A binder for this site on a YdhG-like domain-containing protein from Plantibacter faces a mixed chemical problem. Prolines and valines offer small nonpolar surfaces, while arginines, acidic side chains and exposed loop backbone call for polar partners to replace the water that binding displaces. The binder here is an antibody Fv. All structures and binding effects are computed estimates that would need confirming by experiment.

The target sequence is: MTSAEVDAYLDSLSHQLKPVVVRLREAIMASDEGFSEHLKWKAPSFVYAGEDRVTFALHPANRIRIVLHRGVQRRADADGFRFEDPSGLVVWAAPDRGVVTFASVEAAADAEAALLELIGRWVRA

The starting binder is: VH: QVQLVQSGAEVKKPGASVKVSCRASGYNLSKYLTSWVRQAPGQGLEWMGWIYLKAKLTDYSQKLQGRVTMTTDTSTNTVYMELRTLQSDDTAVYYCARRIRYYTTGSKKSPDFVWGQGTTVTVSS VL: DVVMTQSPLSLPVTLGQPASISCRSSQSLLDEDGNSYLNWFQQGPGQSPRRLIYKGSNRASGVPDRFSGSGSGTDFTLKISRVEAEDVGVYYCMQDMLVPPTFGGGTKVEIK

Here is the predicted structure of the unmutated complex.
Amino acid sequence: MTSAEVDAYLDSLSHQLKPVVVRLREAIMASDEGFSEHLKWKAPSFVYAGEDRVTFALHPANRIRIVLHRGVQRRADADGFRFEDPSGLVVWAAPDRGVVTFASVEAAADAEAALLELIGRWVRA
Amino acid sequence: QVQLVQSGAEVKKPGASVKVSCRASGYNLSKYLTSWVRQAPGQGLEWMGWIYLKAKLTDYSQKLQGRVTMTTDTSTNTVYMELRTLQSDDTAVYYCARRIRYYTTGSKKSPDFVWGQGTTVTVSS
Amino acid sequence: DVVMTQSPLSLPVTLGQPASISCRSSQSLLDEDGNSYLNWFQQGPGQSPRRLIYKGSNRASGVPDRFSGSGSGTDFTLKISRVEAEDVGVYYCMQDMLVPPTFGGGTKVEIK
């Protein structure tokens, strides 16, 4: 899939935090040459090392959720997987699946650097 | 104490521009999002857009895109809203507002805003 | 845009009697956590708007308990259990879930 698909999605997006969604998408793509992007679950999703690892969830339109995951299939190492996360940004549903939520422009924009650092560590885990 | 003080009333002819100021006191406007809303005589409120200088982000209502610009002057702690190509239906009271609380998951505190006193703009030939 | 429809547009009331204002949204305001992002505001003559209710039914700080909000999704009601003289003004519903945030046309409350 190509960035043109994601560009078209973002151009038509109706979201209260849209400028930050656009900013964060650009920042993630710029953060590492190993990222590619496409749409998954009707939202921008970022692929690293052949797998979807970071996916936006933009419903409802009053907040941004960023899902950290290791794809839809359970991996063979799921029981032994460990990831240290000192950021405080993530609510973890499992050791390898968590959600970052921003409910304001300020919170999302101000957390960009910390989010990018978190994502960089996450995709290399 | 957080306060927003707006410039005085203005009378304009169709085709002109108006620039309304909103001076913040009690906080650094560059660290917080400022919203603009207007209210035509006898009608409800209409959202115009917002500016968040810290992240260099703006968002404008689609109806006003291309005619509205929001800027800041940090030396005077002031936000400006400029509306160009004025028409008679732009006659309204214009308000700036700053959020002091926002929705959070599980929060029992209400979202709240500090409002400017309003600036009446009258567009007549 | 999400259309917010209020009724009635004008509501003459008698002091001490209940009043009820209706608001309908053209789209659901309900999120996956069960919150409905519907606000009620009051605007007195010559004043800035004041929030009364948020998330459909939660009373904002300092708002008297005679004000209550109910409803979910698309249909919402603001009730004043006993109208007082200070309750005159225009009441607006407002959604802040979908872009752009939109307001109802207002309901003018007057004492008969």

Binder residues are marked HC for the heavy chain or LC for the light chain, and unmarked residues belong to the target. Numbering runs sequentially along each chain, without an antibody numbering scheme. The starting design is the first current lead.

Trial 1 puts asparagine in place of LC Asp96 and tryptophan in place of LC Leu98. Assuming the binder acquires both, the complex is predicted to be much less stable. In the current lead, LC Asp96 hydrogen bonds to Gln16 through its backbone, and LC Leu98 only grazes Gln16 and Ala61. The variant has no reliable pose, so lost charge and added bulk remain equally possible causes.

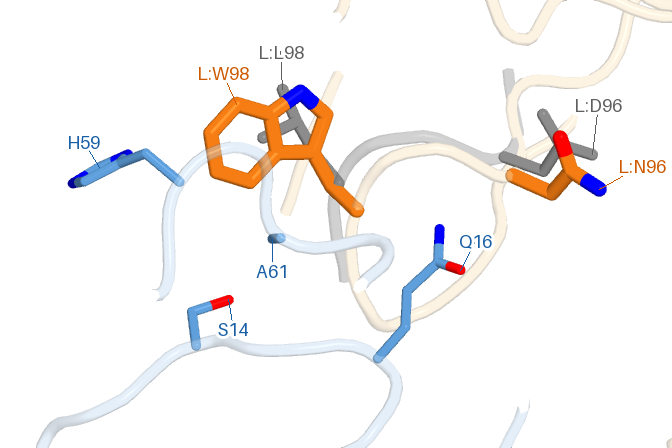
LC Asn96 and LC Trp98 are overlaid on the lead's pose near Gln16 and Ala61, with old side chains gray, new ones orange and target residues blue. Only one of the repeated predictions is pictured each time, with dashes for its possible hydrogen bonds; a bond that most other predictions lack is treated as absent in the text.

Trial 2 places isoleucine at HC Trp50, leucine at LC Asp96 and histidine at LC Leu98. For this variant, predicted affinity declines sharply. HC Trp50 lies against Pro19 and Val105, a nonpolar patch that isoleucine would probably cover less fully. With no dependable pose and two other substitutions present, that remains an inference.

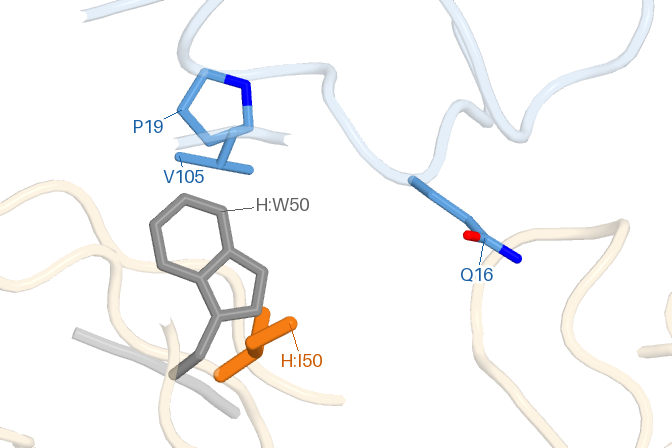
HC Ile50 is overlaid on the lead's pose near Pro19 and Val105.

Trial 3 puts tyrosine in place of both HC Leu33 and LC Asp96. When the pair is modeled, the complex is strongly destabilized. HC Leu33 rests on Val105 and Glu106, with a backbone hydrogen bond to the latter. Either new ring might crowd its surroundings, but no clear binding geometry emerges.

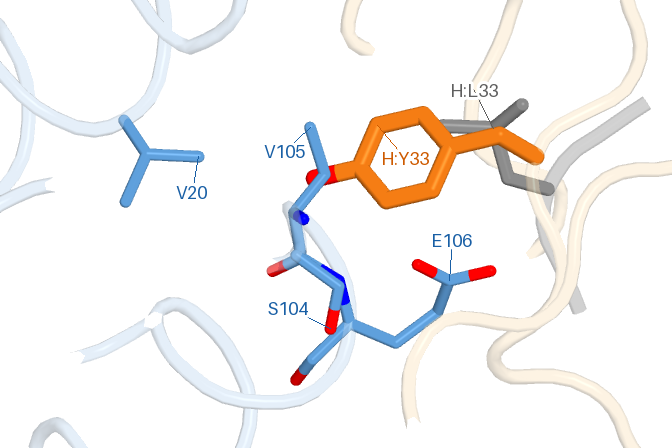
HC Tyr33 is overlaid on the lead's pose near Val105 and Glu106.

Trial 4 introduces arginine for HC Tyr103, asparagine for LC Asp31 and alanine for LC Leu98. Once these are made, the predicted interaction is severely undermined. HC Tyr103 has no steady contact in the current lead, whereas LC Asp31 touches Pro60 and forms a salt bridge with Arg63. Neutral asparagine cannot supply that charge pairing, a plausible contributor, though the variant's placement is uncertain.

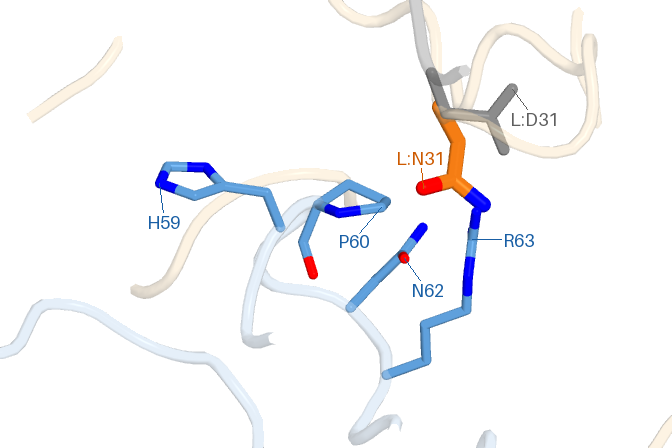
LC Asn31 is overlaid on the lead's pose near Pro60 and Arg63.

Trial 5 puts isoleucine in place of HC Leu33, lysine in place of HC Ala55 and tyrosine in place of LC Asp31. With all three, the complex is expected to be far less stable. No trustworthy pose results. The acid facing Arg63 is again removed, and lysine brings positive charge to a position whose backbone bonds to Arg23, so electrostatics may suffer on both chains.

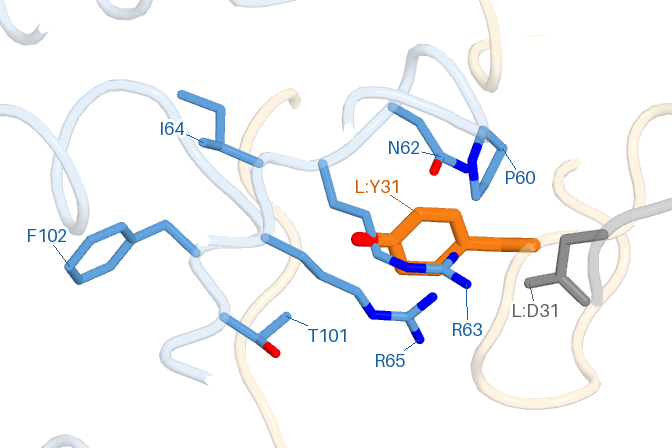
LC Tyr31 is overlaid on the lead's pose near Pro60 and Arg63.

Trial 6 combines isoleucine at HC Trp50 with glutamate at both LC Asp31 and LC Asp96. Predicted affinity falls steeply. Both acids keep their charge but grow by one methylene, which could misplace the carboxylate meeting Arg63. The indole over Pro19 and Val105 also goes, and without a settled pose these effects cannot be separated.

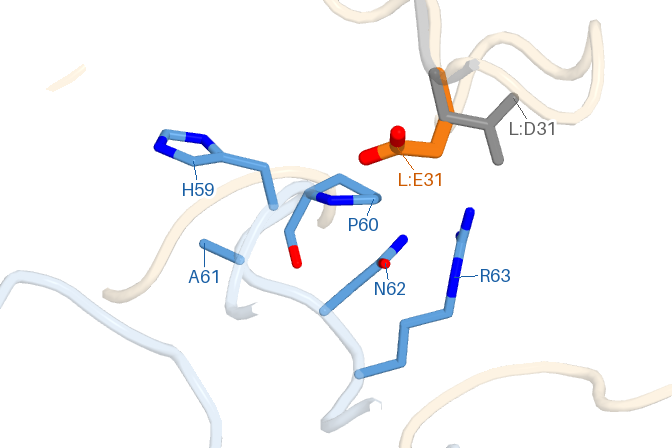
LC Glu31 is overlaid on the lead's pose near Pro60 and Arg63.

Trial 7 puts leucine in place of HC Ala55 and phenylalanine in place of HC Leu57. Modeling them destabilizes the complex. In the current lead, HC Ala55 bonds to Arg23 through its backbone, and HC Leu57 nestles against Pro19 and Arg23. Larger side chains may not fit beside this helix, although the variant's pose is too uncertain to show it.

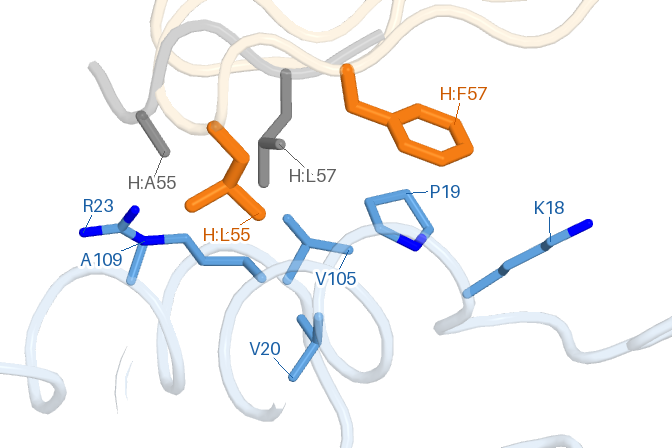
HC Leu55 and HC Phe57 are shown with Pro19 and Arg23.

Trial 8 introduces glycine for HC Leu33, glutamate for LC Asp31 and aspartate for LC Glu32. The predicted interaction is greatly weakened, with no reliable pose. Glycine removes the side chain covering Val105 and Glu106, while the other substitutions alter the reach of the acids paired with Arg63 and Arg65. Preserving net charge is evidently not enough.

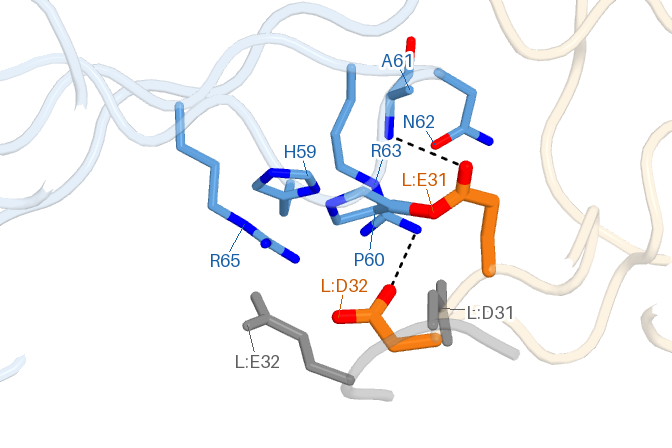
LC Glu31 and LC Asp32 are shown with Arg63 and Arg65.

Trial 9 puts leucine in place of LC Met97. Assuming the binder acquires it, the complex is predicted to be more stable. Both residues lie against Pro60, and the backbone hydrogen bond from LC Val99 to Ser14 is lost, so the contacts do not explain the gain. Leucine, being less flexible, may pay a smaller entropic price for settling on the proline. This variant becomes the current lead.

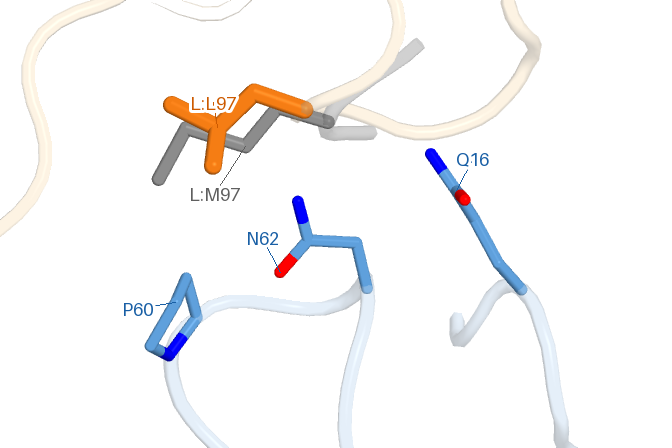
LC Leu97 is shown with Gln16, Pro60 and Asn62.

Trial 10 puts lysine in place of LC Tyr37. For this variant, predicted affinity drops markedly. The tyrosine, which first rested on Asn62, hydrogen bonds to Arg63 in the current lead. Lysine yields no dependable pose, plausibly because it replaces an arginine's hydrogen bonding partner with a repelling charge.

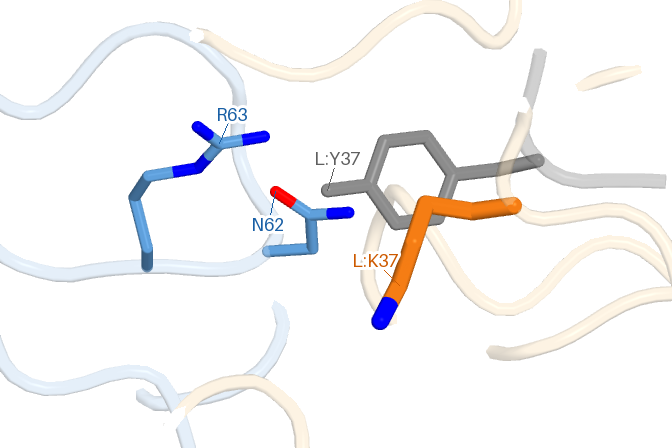
LC Lys37 is overlaid on the lead's pose near Asn62 and Arg63.

Trial 11 puts glycine in place of HC Ser107 and serine in place of LC Val99. When both are modeled, the complex is stabilized. Neither residue at HC 107 holds a steady contact. LC Ser99 keeps valine's contacts with Ser14, His15 and Gln16 and restores the backbone bond to Ser14, while LC Leu97 gains main-chain hydrogen bonds with Ala61 and Asn62. A small polar residue may let the loops fit more closely, though the glycine could contribute indirectly. Both substitutions are carried forward.

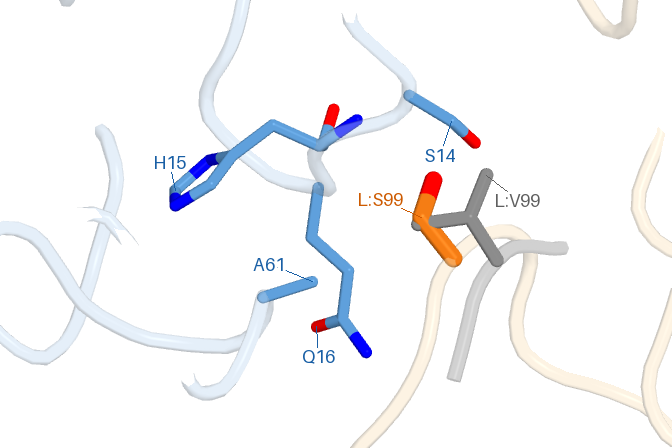
LC Ser99 is shown with Ser14, His15 and Gln16.

Trial 12 places tyrosine at HC Lys54, asparagine at LC Asp96 and tyrosine at LC Leu97. Once these are made, the predicted interaction is badly undermined. HC Lys54 forms a salt bridge with Asp110 that tyrosine cannot reproduce. The two light-chain positions hold backbone bonds to Gln16, Ala61 and Asn62, which new side chains might disturb, but the variant cannot be placed with confidence.

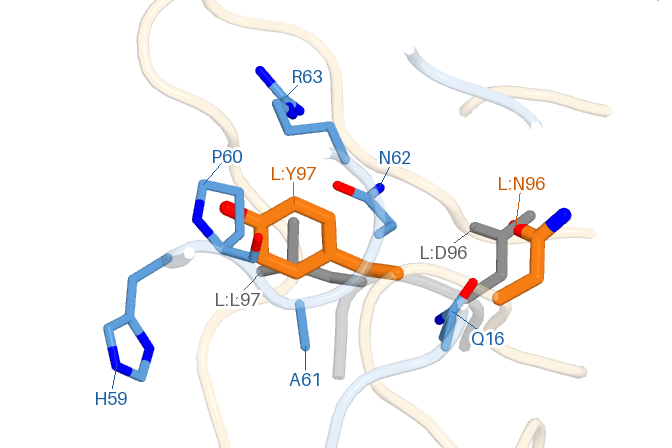
LC Asn96 and LC Tyr97 are overlaid on the lead's pose near Gln16, Pro60 and Asn62.

Trial 13 introduces glutamine for LC Glu32, tryptophan for LC Tyr37 and leucine for LC Asp96. The complex is expected to be much less stable, and its geometry is unresolved. Glutamine removes the charge paired with Arg65, and tryptophan lacks the hydroxyl suited to Arg63. LC Asp96 has so far been replaced only alongside other residues, so its own importance is unproven.

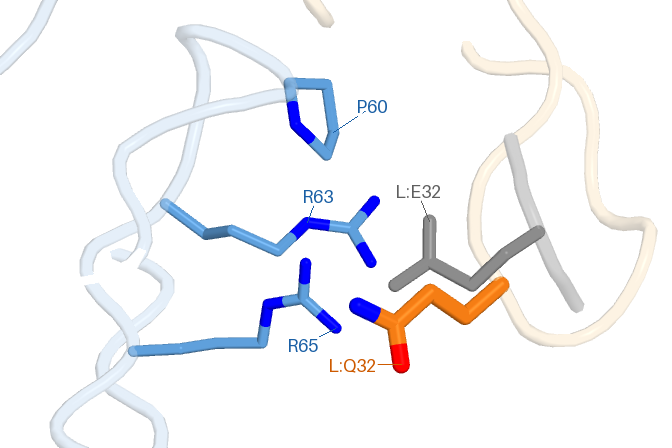
LC Gln32 is overlaid on the lead's pose near Arg63 and Arg65.

Trial 14 puts serine in place of HC Arg99. Predicted affinity declines sharply. The arginine forms a salt bridge with Glu106, which the short, neutral serine scarcely reaches. The effect spreads: LC Asp96 loses its bond to Asn62, and LC Leu97 gives up Pro60 and its bond with Ala61, touching Asn62 instead. The arginine may therefore help orient the whole Fv.

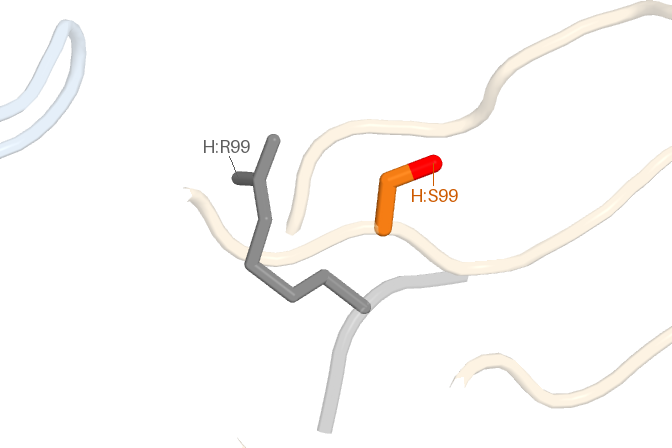
HC Ser99 is shown with the earlier binder overlaid on the new pose and no target residue close enough to draw.

Trial 15 puts serine in place of HC Arg101, aspartate in place of LC Glu32 and glutamate in place of LC Asp33. Modeled together, they stabilize the complex. LC Asp32 keeps the salt bridge to Arg65. LC Asp33, which initially paired with both arginines, now only brushes Arg63, and glutamate bridges Arg63 and Arg65 again, probably through its longer reach. HC 101 has no steady contact before or after, but nearby HC Tyr103 settles on Ala103 and Ser104, and HC Thr105 bonds to the Ala103 backbone. LC Leu97 loses its bond with Ala61. No single substitution can take the credit, and all three enter the current lead.

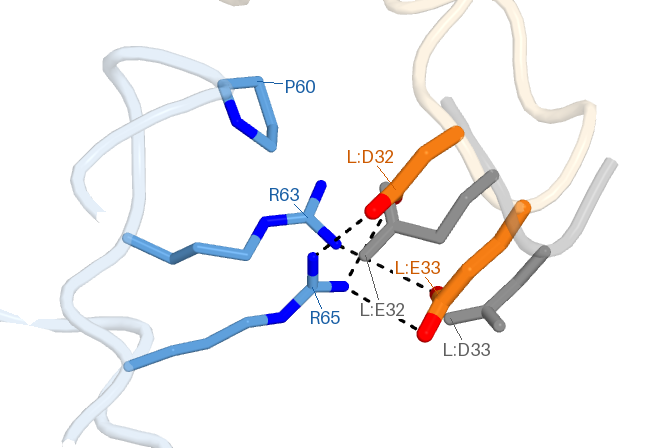
LC Asp32 and LC Glu33 are shown with Arg63 and Arg65.

Trial 16 puts leucine in place of HC Tyr103 and histidine in place of LC Leu97. The predicted interaction is greatly weakened. HC Leu103 barely reaches Ala103, and HC Thr105 loses its hold on Ala103 and Ala107. LC His97 still touches Pro60, but its main-chain bond shifts from Asn62 to Ala61, and the salt bridge from LC Asp31 to Arg63 breaks. HC Trp50 gains a bond to the Gln16 backbone and LC Tyr37 meets Pro60 and Asn62, apparently without compensating.

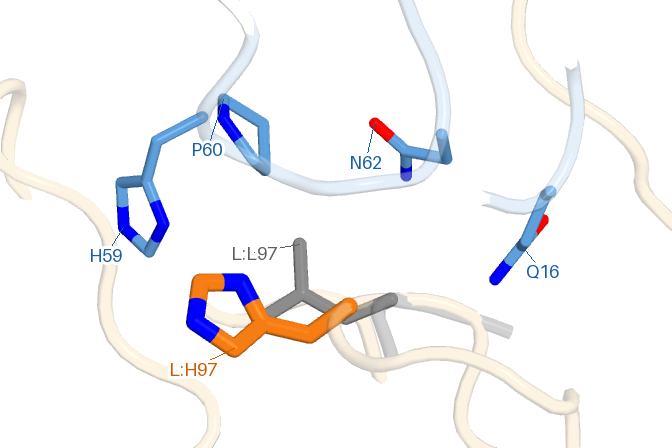
LC His97 is shown with Gln16, Pro60 and Asn62.

Trial 17 puts tyrosine in place of LC Glu33. Assuming the binder acquires it, the complex is predicted to be far less stable. The glutamate pairs with both Arg63 and Arg65, and the variant has no reliable pose. A bulky neutral ring seems a poor replacement for a carboxylate shared by two positive charges.

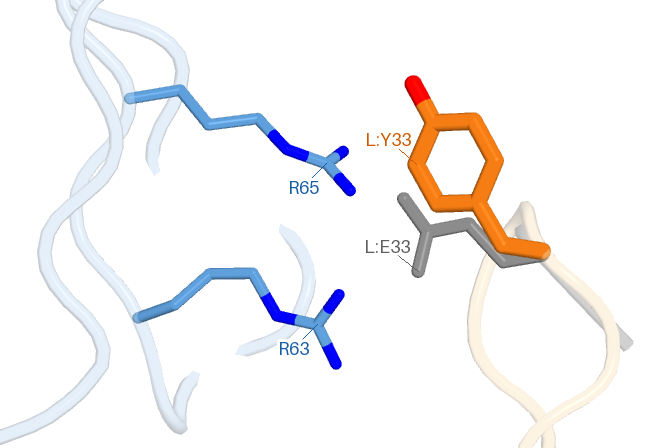
LC Tyr33 is overlaid on the lead's pose near Arg63 and Arg65.

The best design is that of trial 15, which has a confidently modeled interface and is predicted to bind far better than the start. It carries HC Ser101, HC Gly107, LC Asp32, LC Glu33, LC Leu97 and LC Ser99.

Its sequence is: VH: QVQLVQSGAEVKKPGASVKVSCRASGYNLSKYLTSWVRQAPGQGLEWMGWIYLKAKLTDYSQKLQGRVTMTTDTSTNTVYMELRTLQSDDTAVYYCARRISYYTTGGKKSPDFVWGQGTTVTVSS VL: DVVMTQSPLSLPVTLGQPASISCRSSQSLLDDEGNSYLNWFQQGPGQSPRRLIYKGSNRASGVPDRFSGSGSGTDFTLKISRVEAEDVGVYYCMQDLLSPPTFGGGTKVEIK

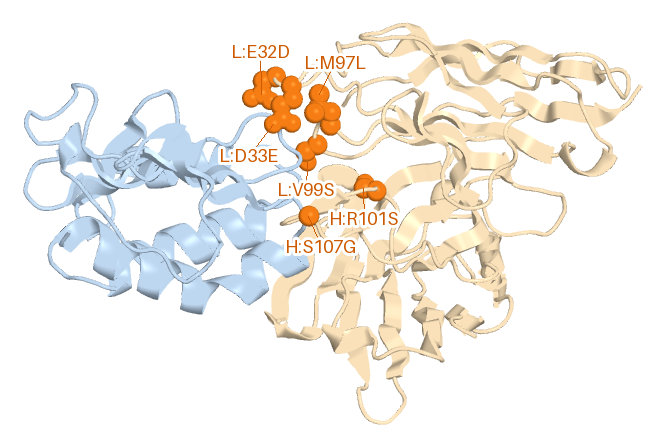
The final complex is shown with the target pale blue, the binder pale orange and the substituted side chains as orange spheres.

The predictions favor a binder that answers each part of this site separately. Arg63 and Arg65 want carboxylates of suitable reach, supplied by LC Asp31, LC Asp32 and LC Glu33, with a hydrogen bond from LC Tyr37. The acidic helix wants positive partners: HC Lys54 meets Asp110, alongside HC Tyr52, and HC Arg99 is worth keeping near Glu106, although that salt bridge is not a steady feature of the final model.

Pro19 and Val105 suit the nonpolar surfaces of HC Leu33, HC Trp50 and HC Leu57, while HC Tyr103 and HC Thr105 cover the region around Ala103. Pro60 favors leucine at LC 97, and serine at LC 99 fits a loop that bonds through its backbone to Ser14, Gln16 and Asn62. The clearest things to avoid, each tested alone, are lysine at LC 37, tyrosine at LC 33 and serine at HC 99. Added bulk at HC 55 and HC 57 and replacement of LC Asp31 or LC Asp96 also look unfavorable, but only on the evidence of combined substitutions.